The target was a bacterial anti-sigma factor antagonist, and the binder was a 126-residue nanobody (VHH).

Target sequence: MNTPIDIKKKSVGSVEIFEFHGELDETNADKTFTAVYNTIGDFTGKKIIFNLSGLKYLNSKSIGYIADIFSNIEDGNGTMYITNMTEEVKDTLELVGITSIISIADTEEEALTAIGA

Starting nanobody: EVQLVESGGGLVQPGGSLRLSCAASGFTFGFLDVIHWVRRAPGKGEELVARINPIPGVTYYADSVKGRFTISADISKNTAYLQMNSLRVEDTAVYYCARSPIGYRGFYDNLANAHWGQGTLVTVSS

Modelled complex:
Amino acid sequence: MNTPIDIKKKSVGSVEIFEFHGELDETNADKTFTAVYNTIGDFTGKKIIFNLSGLKYLNSKSIGYIADIFSNIEDGNGTMYITNMTEEVKDTLELVGITSIISIADTEEEALTAIGA
Amino acid sequence: EVQLVESGGGLVQPGGSLRLSCAASGFTFGFLDVIHWVRRAPGKGEELVARINPIPGVTYYADSVKGRFTISADISKNTAYLQMNSLRVEDTAVYYCARSPIGYRGFYDNLANAHWGQGTLVTVSS
């Protein structure tokens, strides 16, 4: 029995945007992030936004995946933003230190402006 | 205080196997940690062998060891491992475990900000 999660992908110029809708937990994290890795492919020079406006919860494994993706983007001299966090998700990511290492914007539009898209 | 203690090195014949361990204390493996195995052969520079993000367990390998070495982590034991199979003479080196926080660009900057173990010698010889 898998918790529902949906990822809507779009592009604005060279910026790839992943919109998360639902909850990330142990039942869906591996499959969800496998799809994200496959969609990103080569991390070199990638400009990525994770829009979390529809994300209500995430588990520690999902946080680990986000951190790993960020590490690969940084190794490739790319840029990553997290945007539109709900209050609960924001509190979680602040507590574990993600918001101090990954760039944050309140809205997708702010992140696009910062990236220069 | 963060400490990393390597063990499991020794003398082995070509084609043999060894399993290295890296026991960590002073921190608990988490999603902000990257654990590296790095080796330094006599007269050579440092070579990244493998790395793991212990949560969620994603691994990366140097081409020179891919298919022969396996990195893993046991979070409950706060220990990382390097299983080395089909060993070759050119694998002879001091093997170091290193922990770096995520957030630094590139391998060089990550290791400049890492905590290092003291190393364990692996000798592959007839």

The site was mostly helical. One stretch of the target ran from Ser60 past Gly64 and Tyr65 to the acidic Asp68, Glu74 and Asp75. Beside it lay a largely nonpolar patch around Val96, Gly97 and Ile101.

Residues were numbered sequentially along each chain, without an antibody scheme. All structures were predicted, and each outcome came from comparing computed interfaces, with nothing measured.

## Mutant 1: Pro56His and Arg105Leu

The binder's Pro56, in CDR2, rested against target Lys61, Gly64 and Tyr65. Its Arg105, in CDR3, formed a salt bridge with Glu74 and hydrogen bonds to Asn77 and the Gly78 backbone. With both replaced, predicted affinity fell far below that of the start, which remained the running best.

No reliable pose emerged, so the loss could not be divided between the mutations.

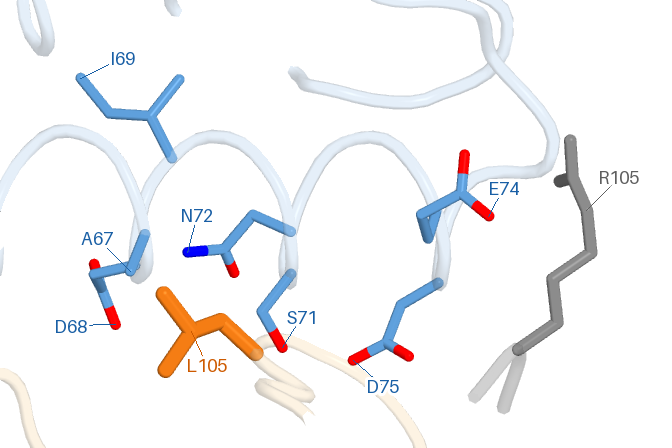
Arg105Leu laid onto the earlier pose, with the old side chain gray, the new one orange and target residues, including Ser71, Glu74 and Asp75, blue. Here and below, any dashes link polar atoms that lie close in one sampled model; only those that persist from model to model count as bonds in the text.

## Mutant 2: Phe31Val

In the binder's CDR1, Phe31 touched target Ser60, Ile63 and Val96. The mutation seemed to help predicted binding and was carried forward.

Val31 kept those partners and added Gly64, although binder Ile102 lost contact with Ser71. A compact hydrophobic side chain may have fitted against the helix more easily than the ring.

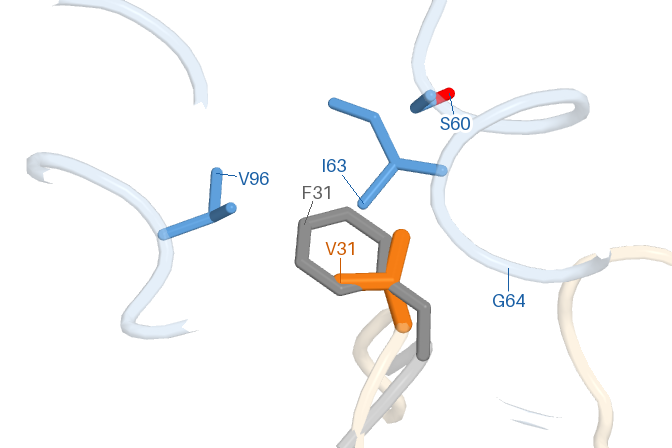
Phe31Val beside target Ser60, Ile63, Gly64 and Val96.

## Mutant 3: Leu32Met and Arg51Gly

Binder Leu32, in CDR1, lay against target Gly97, while Arg51, in CDR2, formed a salt bridge with Asp75. Following these mutations, the nanobody was expected to bind far less tightly, and neither was kept.

Met32 touched Ile101, and Gly51 made no lasting contact. Binder Tyr60 also lost its packing with Asp68 and its hydrogen bond to Asn72. Removing the salt bridge was a plausible cost, but neither mutation was tested alone.

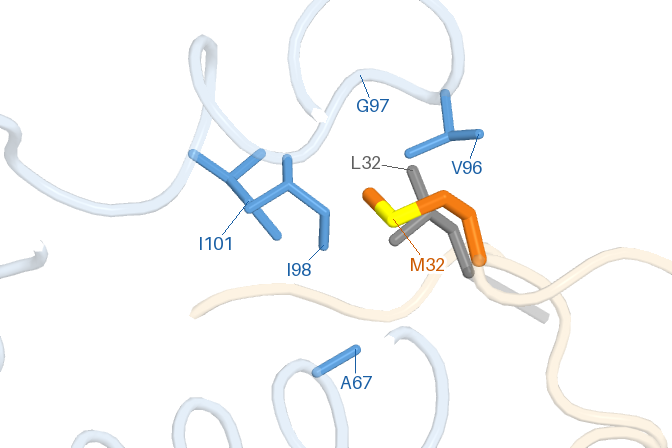
Leu32Met near target Val96, Gly97, Ile98 and Ile101.

## Mutant 4: Asn53Thr

The binder's Asn53, in CDR2, donated a hydrogen bond to target Asp68. Swapped into the running best, threonine impaired modelled binding and was set aside.

Thr53 also bonded to Asp68, so the contacts did not explain the decline.

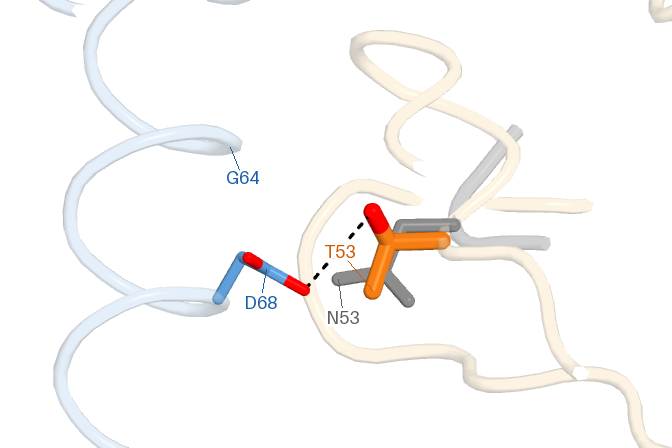
Asn53Thr with target Gly64 and Asp68.

## Mutant 5: Asn53Tyr

The same binder asparagine, still bonded to target Asp68, was changed to tyrosine. Predicted affinity showed a steep decline from the running best, and Asn53 stayed.

The mutant could not be placed on the target with confidence. A large, rigid ring may have been hard to accommodate so near the helix.

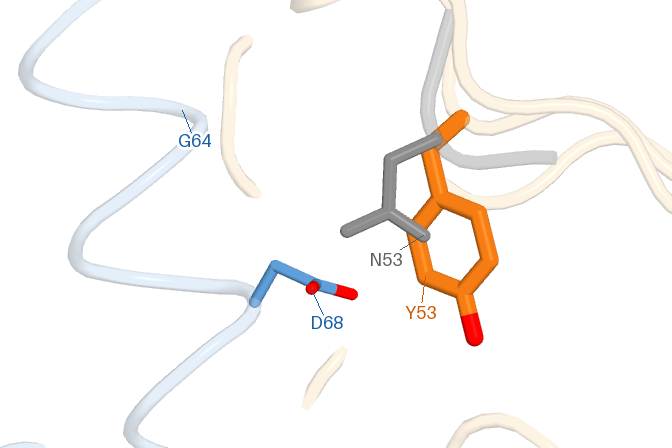
Asn53Tyr with target Gly64 and Asp68.

## Mutant 6: Leu32Ser and Pro56Tyr

Binder Leu32 met target Gly97, and Pro56 covered Lys61, Gly64 and Tyr65. Relative to the running best, the pair of mutations greatly lowered computed affinity and was dropped.

The binding pose was unresolved. Serine removed nonpolar surface while tyrosine added bulk and freed the loop backbone, and either could have contributed.

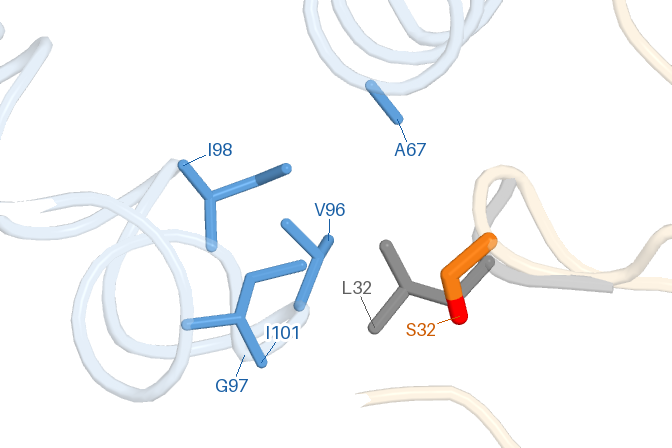
Leu32Ser laid onto the earlier pose, near target Val96, Gly97 and Ile101.

## Mutant 7: Pro56Glu

Here the binder's Pro56, seated on target Lys61, Gly64 and Tyr65, was changed alone. Glutamate appeared to hurt predicted binding severely, so proline was retained.

No dependable pose was found, despite the nearby positive charge of Lys61. Because glycine lacks a side chain, Gly64 leaves a shallow hollow on the helix, which probably suited a compact ring better than a flexible, charged group.

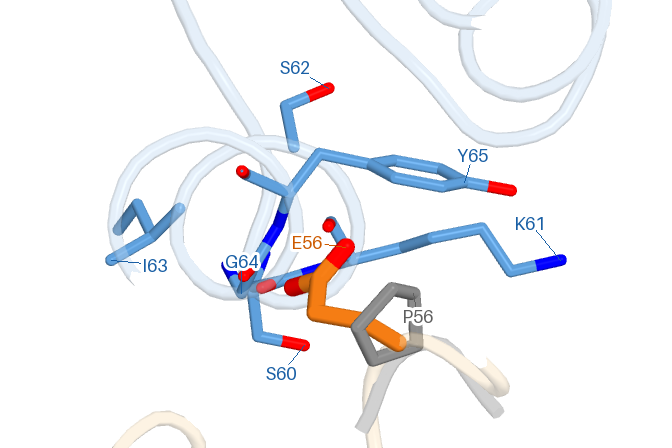
Pro56Glu laid onto the earlier pose, against target Lys61, Gly64 and Tyr65.

## Mutant 8: Arg105Lys

In the running best, binder Arg105 no longer held the steady target contacts seen at the start. With lysine there, the nanobody was predicted to bind about as tightly, and arginine stayed.

Lys105 found no stable partner either. Exchanging one unengaged positive side chain for another presumably changed little.

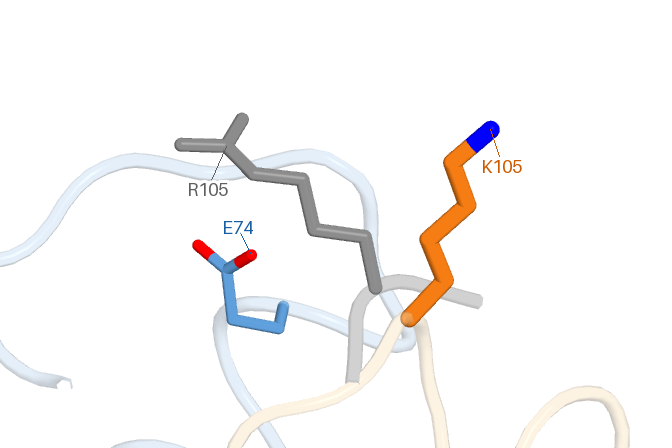
Arg105Lys near target Glu74.

## Mutant 9: Pro56Phe

An aromatic hydrophobe replaced binder Pro56, which lay over target Lys61, Gly64 and Tyr65. The swap sharply impaired modelled binding and was not kept.

Again the pose was uncertain. Since nonpolar phenylalanine and charged glutamate both fared badly, proline's small size or its restraint on the backbone likely mattered more than hydrophobicity alone.

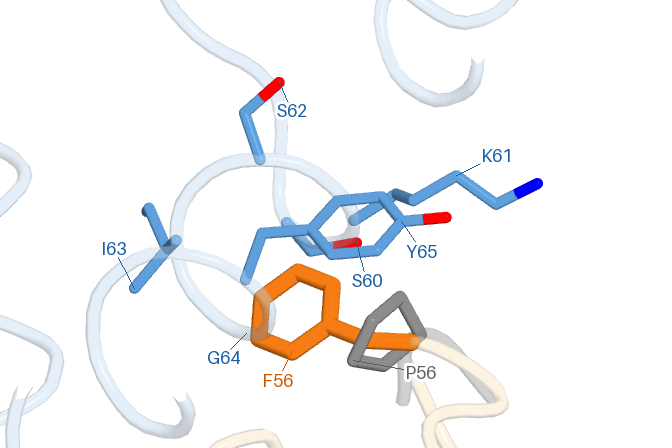
Pro56Phe laid onto the earlier pose, against target Lys61, Gly64 and Tyr65.

## Mutant 10: Gly103Thr and Tyr104Arg

In the binder's CDR3, Gly103 only grazed target Phe70 and Ile101, and Tyr104 had no consistent partner. Computed affinity showed an improvement over the running best, and both mutations were carried forward.

Thr103 remained at the margin, whereas Arg104 hydrogen-bonded to the Ser100 backbone and lay against Ile101. Binder Phe107 also gained a backbone hydrogen bond to Asp75. Arginine's long aliphatic stem and polar tip offered a likely explanation, though its effect was not separated from threonine's possible influence on loop shape.

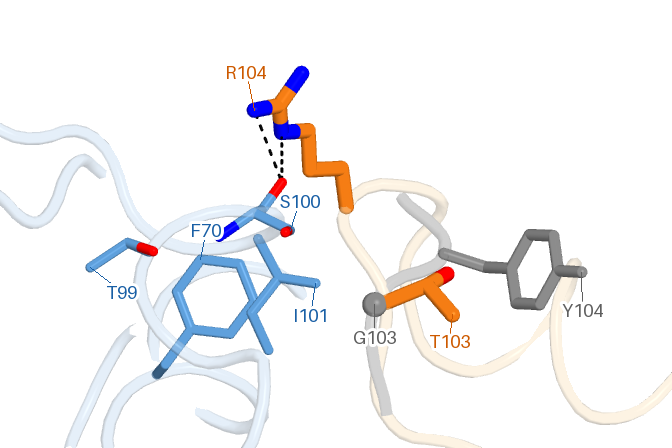
Gly103Thr and Tyr104Arg near target Phe70, Ser100 and Ile101, with the old binder laid onto the new pose.

## Mutant 11: Ile55Tyr

Binder Ile55, in CDR2, sat against target Ser60. Tyrosine lowered predicted affinity far below the running best and was discarded.

Tyr55 still touched Ser60, but the hydrogen bonds from binder Asn53 to Asp68 and from the Phe107 backbone to Asp75 disappeared. The larger ring may have shifted the nanobody enough to disturb both loops.

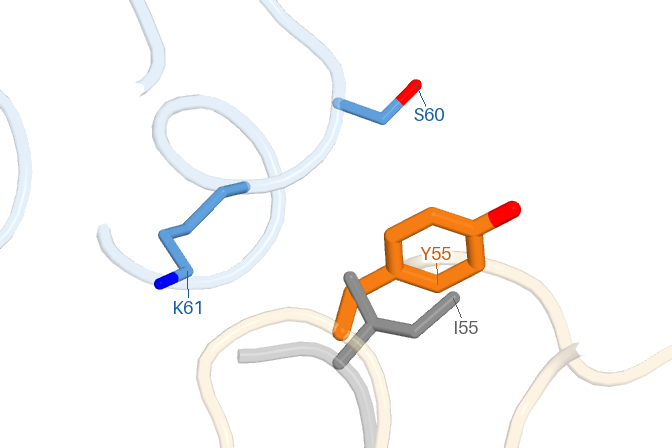
Ile55Tyr beside target Ser60 and Lys61.

## Mutant 12: Phe107Tyr

The binder's Phe107, in CDR3, leaned on target Asp75 and made a backbone hydrogen bond to it. Adding a hydroxyl seemed to help modelled binding, and this mutant became the running best.

Tyr107 preserved those interactions, packed against Asp68 and Ser71, and hydrogen-bonded to Asp68. Meanwhile, binder Asn53 lost its own bond to Asp68, and Val31 lost contact with Gly64. Spanning the two aspartates, two helical turns apart, apparently outweighed these losses.

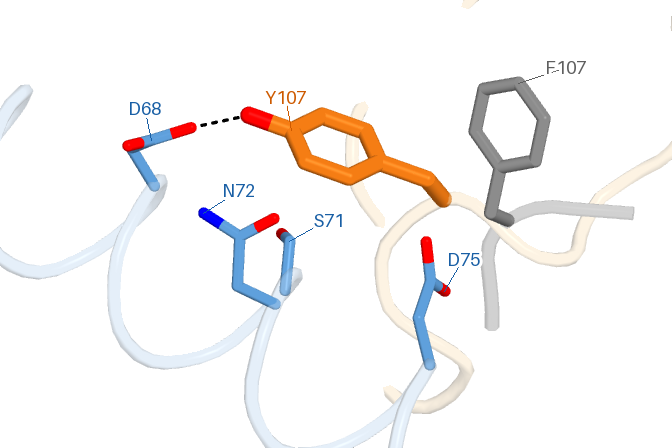
Phe107Tyr along target Asp68, Ser71, Asn72 and Asp75.

## Mutant 13: Asn53Phe and Ile55Glu

Binder Asn53 now only brushed target Asp68, while Ile55 still met Ser60. Following both mutations, binding was expected to be much weaker, and the running best stood.

Phe53 contacted Ala67 and Asp68, but Glu55 scarcely reached Ser60 and Lys61. Elsewhere, binder Leu32 gained Val96 and Ile102 traded Ala67 for Ile101, while Pro56 lost Lys61 and Tyr107 lost its packing with Asp75. This suggested a less favorable seating, to which either mutation might have contributed.

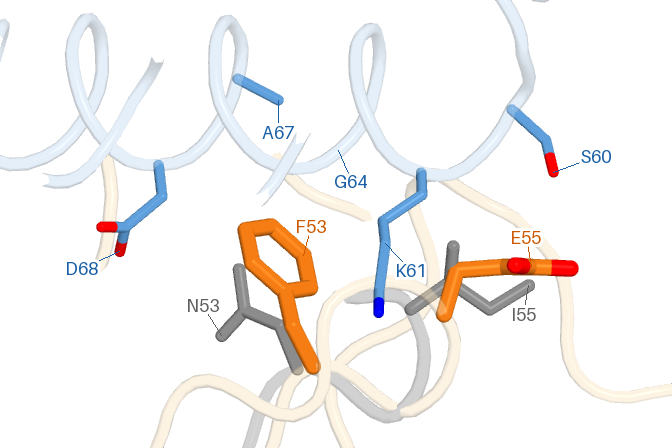
Asn53Phe and Ile55Glu with target Ser60, Lys61, Ala67 and Asp68.

## Mutant 14: Asn53Leu

Binder Asn53, in glancing contact with target Asp68, was exchanged for a nonpolar residue of similar shape. The swap left predicted binding essentially unaltered and was not adopted.

Leu53 packed against Asp68. With Tyr107 supplying a hydrogen bond to that aspartate, a polar group here may have been dispensable. Leucine also lacked threonine's branching next to the backbone and the bulk of an aromatic ring.

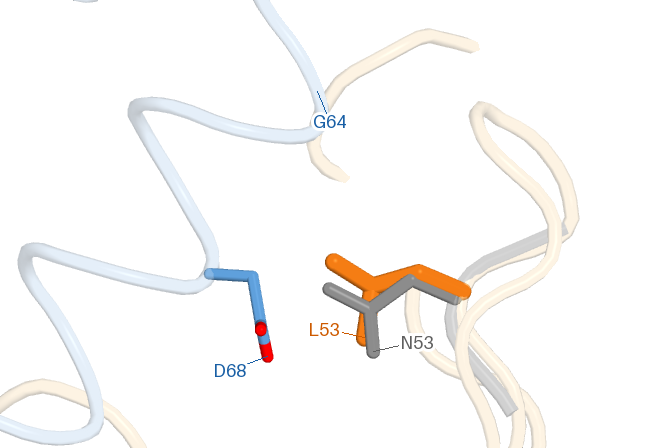
Asn53Leu with target Gly64 and Asp68.

## Mutant 15: Tyr107Lys

Binder Tyr107 lay across target Asp68, Ser71 and Asp75, hydrogen-bonding to both aspartates. With lysine, computed affinity showed no real departure from the running best, which kept its tyrosine.

Lys107 touched Glu74 and Asp75 and bonded to Asn77. Binder Tyr108 took over the hydrogen bond to Asp68, Gly106 made a backbone bond to Ser71, and Ile102 reached Phe70, while Arg104 lost Ile101. These rearrangements, with a positive charge beside acidic residues, probably offset the missing ring.

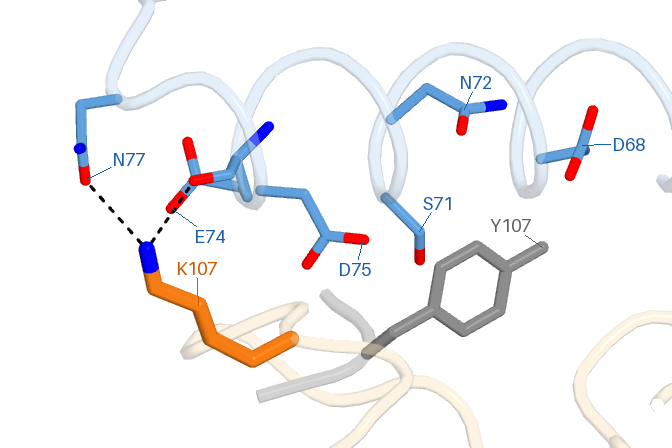
Tyr107Lys among target Asp68, Ser71, Glu74, Asp75 and Asn77.

## Mutant 16: Tyr108Phe

In the running best's CDR3, Tyr108 made only faint contact with target Asp75. Removing its hydroxyl neither raised nor lowered predicted affinity appreciably, and tyrosine was retained.

Phe108 made a backbone hydrogen bond to Asp75, while binder Leu32 lost contact with Ile101. The hydroxyl appeared to contribute little in this setting.

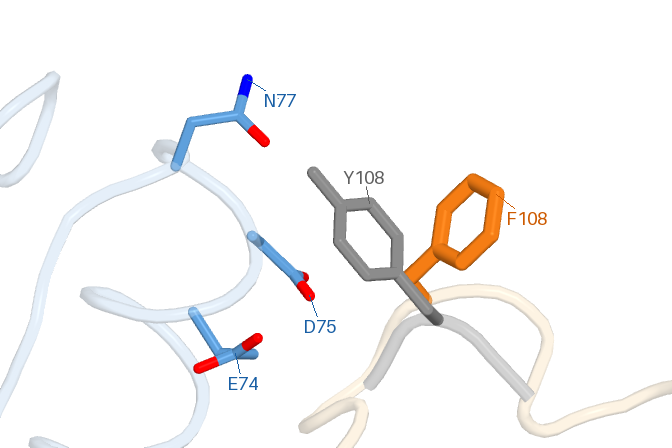
Tyr108Phe near target Glu74, Asp75 and Asn77.

## The best design and what the predictions favored

Mutant 12 ranked best overall. It carried Phe31Val, Gly103Thr, Tyr104Arg and Phe107Tyr, had a confidently modelled interface, and was predicted to bind far better than the start.

Final sequence: EVQLVESGGGLVQPGGSLRLSCAASGFTFGVLDVIHWVRRAPGKGEELVARINPIPGVTYYADSVKGRFTISADISKNTAYLQMNSLRVEDTAVYYCARSPITRRGYYDNLANAHWGQGTLVTVSS

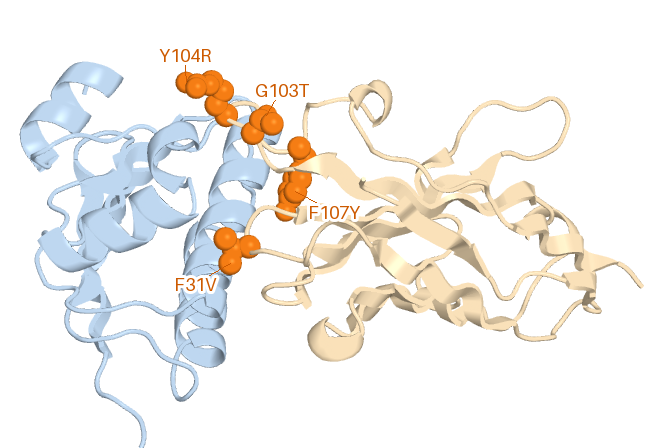
The whole final complex, with the target pale blue, the binder pale orange and side chains that differ from the start as orange spheres.

Around target Ser60 to Tyr65 and the adjoining nonpolar patch, the predictions favored modestly sized hydrophobic side chains. On the binder, these were Val31 against Ile63 and Val96, Leu32 against Gly97 and Ile101, Ile55 against Ser60, Pro56 over Gly64, and Val58 against Tyr65 and Asp68.

In CDR3, where Ile102 rested on target Ala67, they favored residues that combined packing with hydrogen bonding. Arg104, introduced together with Thr103, reached target Ser100 and Ile101, and Tyr107 spanned Asp68 to Asp75. Lysine served about equally at binder position 107, and Lys105, Phe108 and Leu53 were each tolerated.

The predictions argued against replacing binder Pro56, putting tyrosine at 55, or putting threonine or tyrosine at 53. Phe53, Glu55 and the removal of Arg51 also warranted caution, although each was seen only alongside another mutation.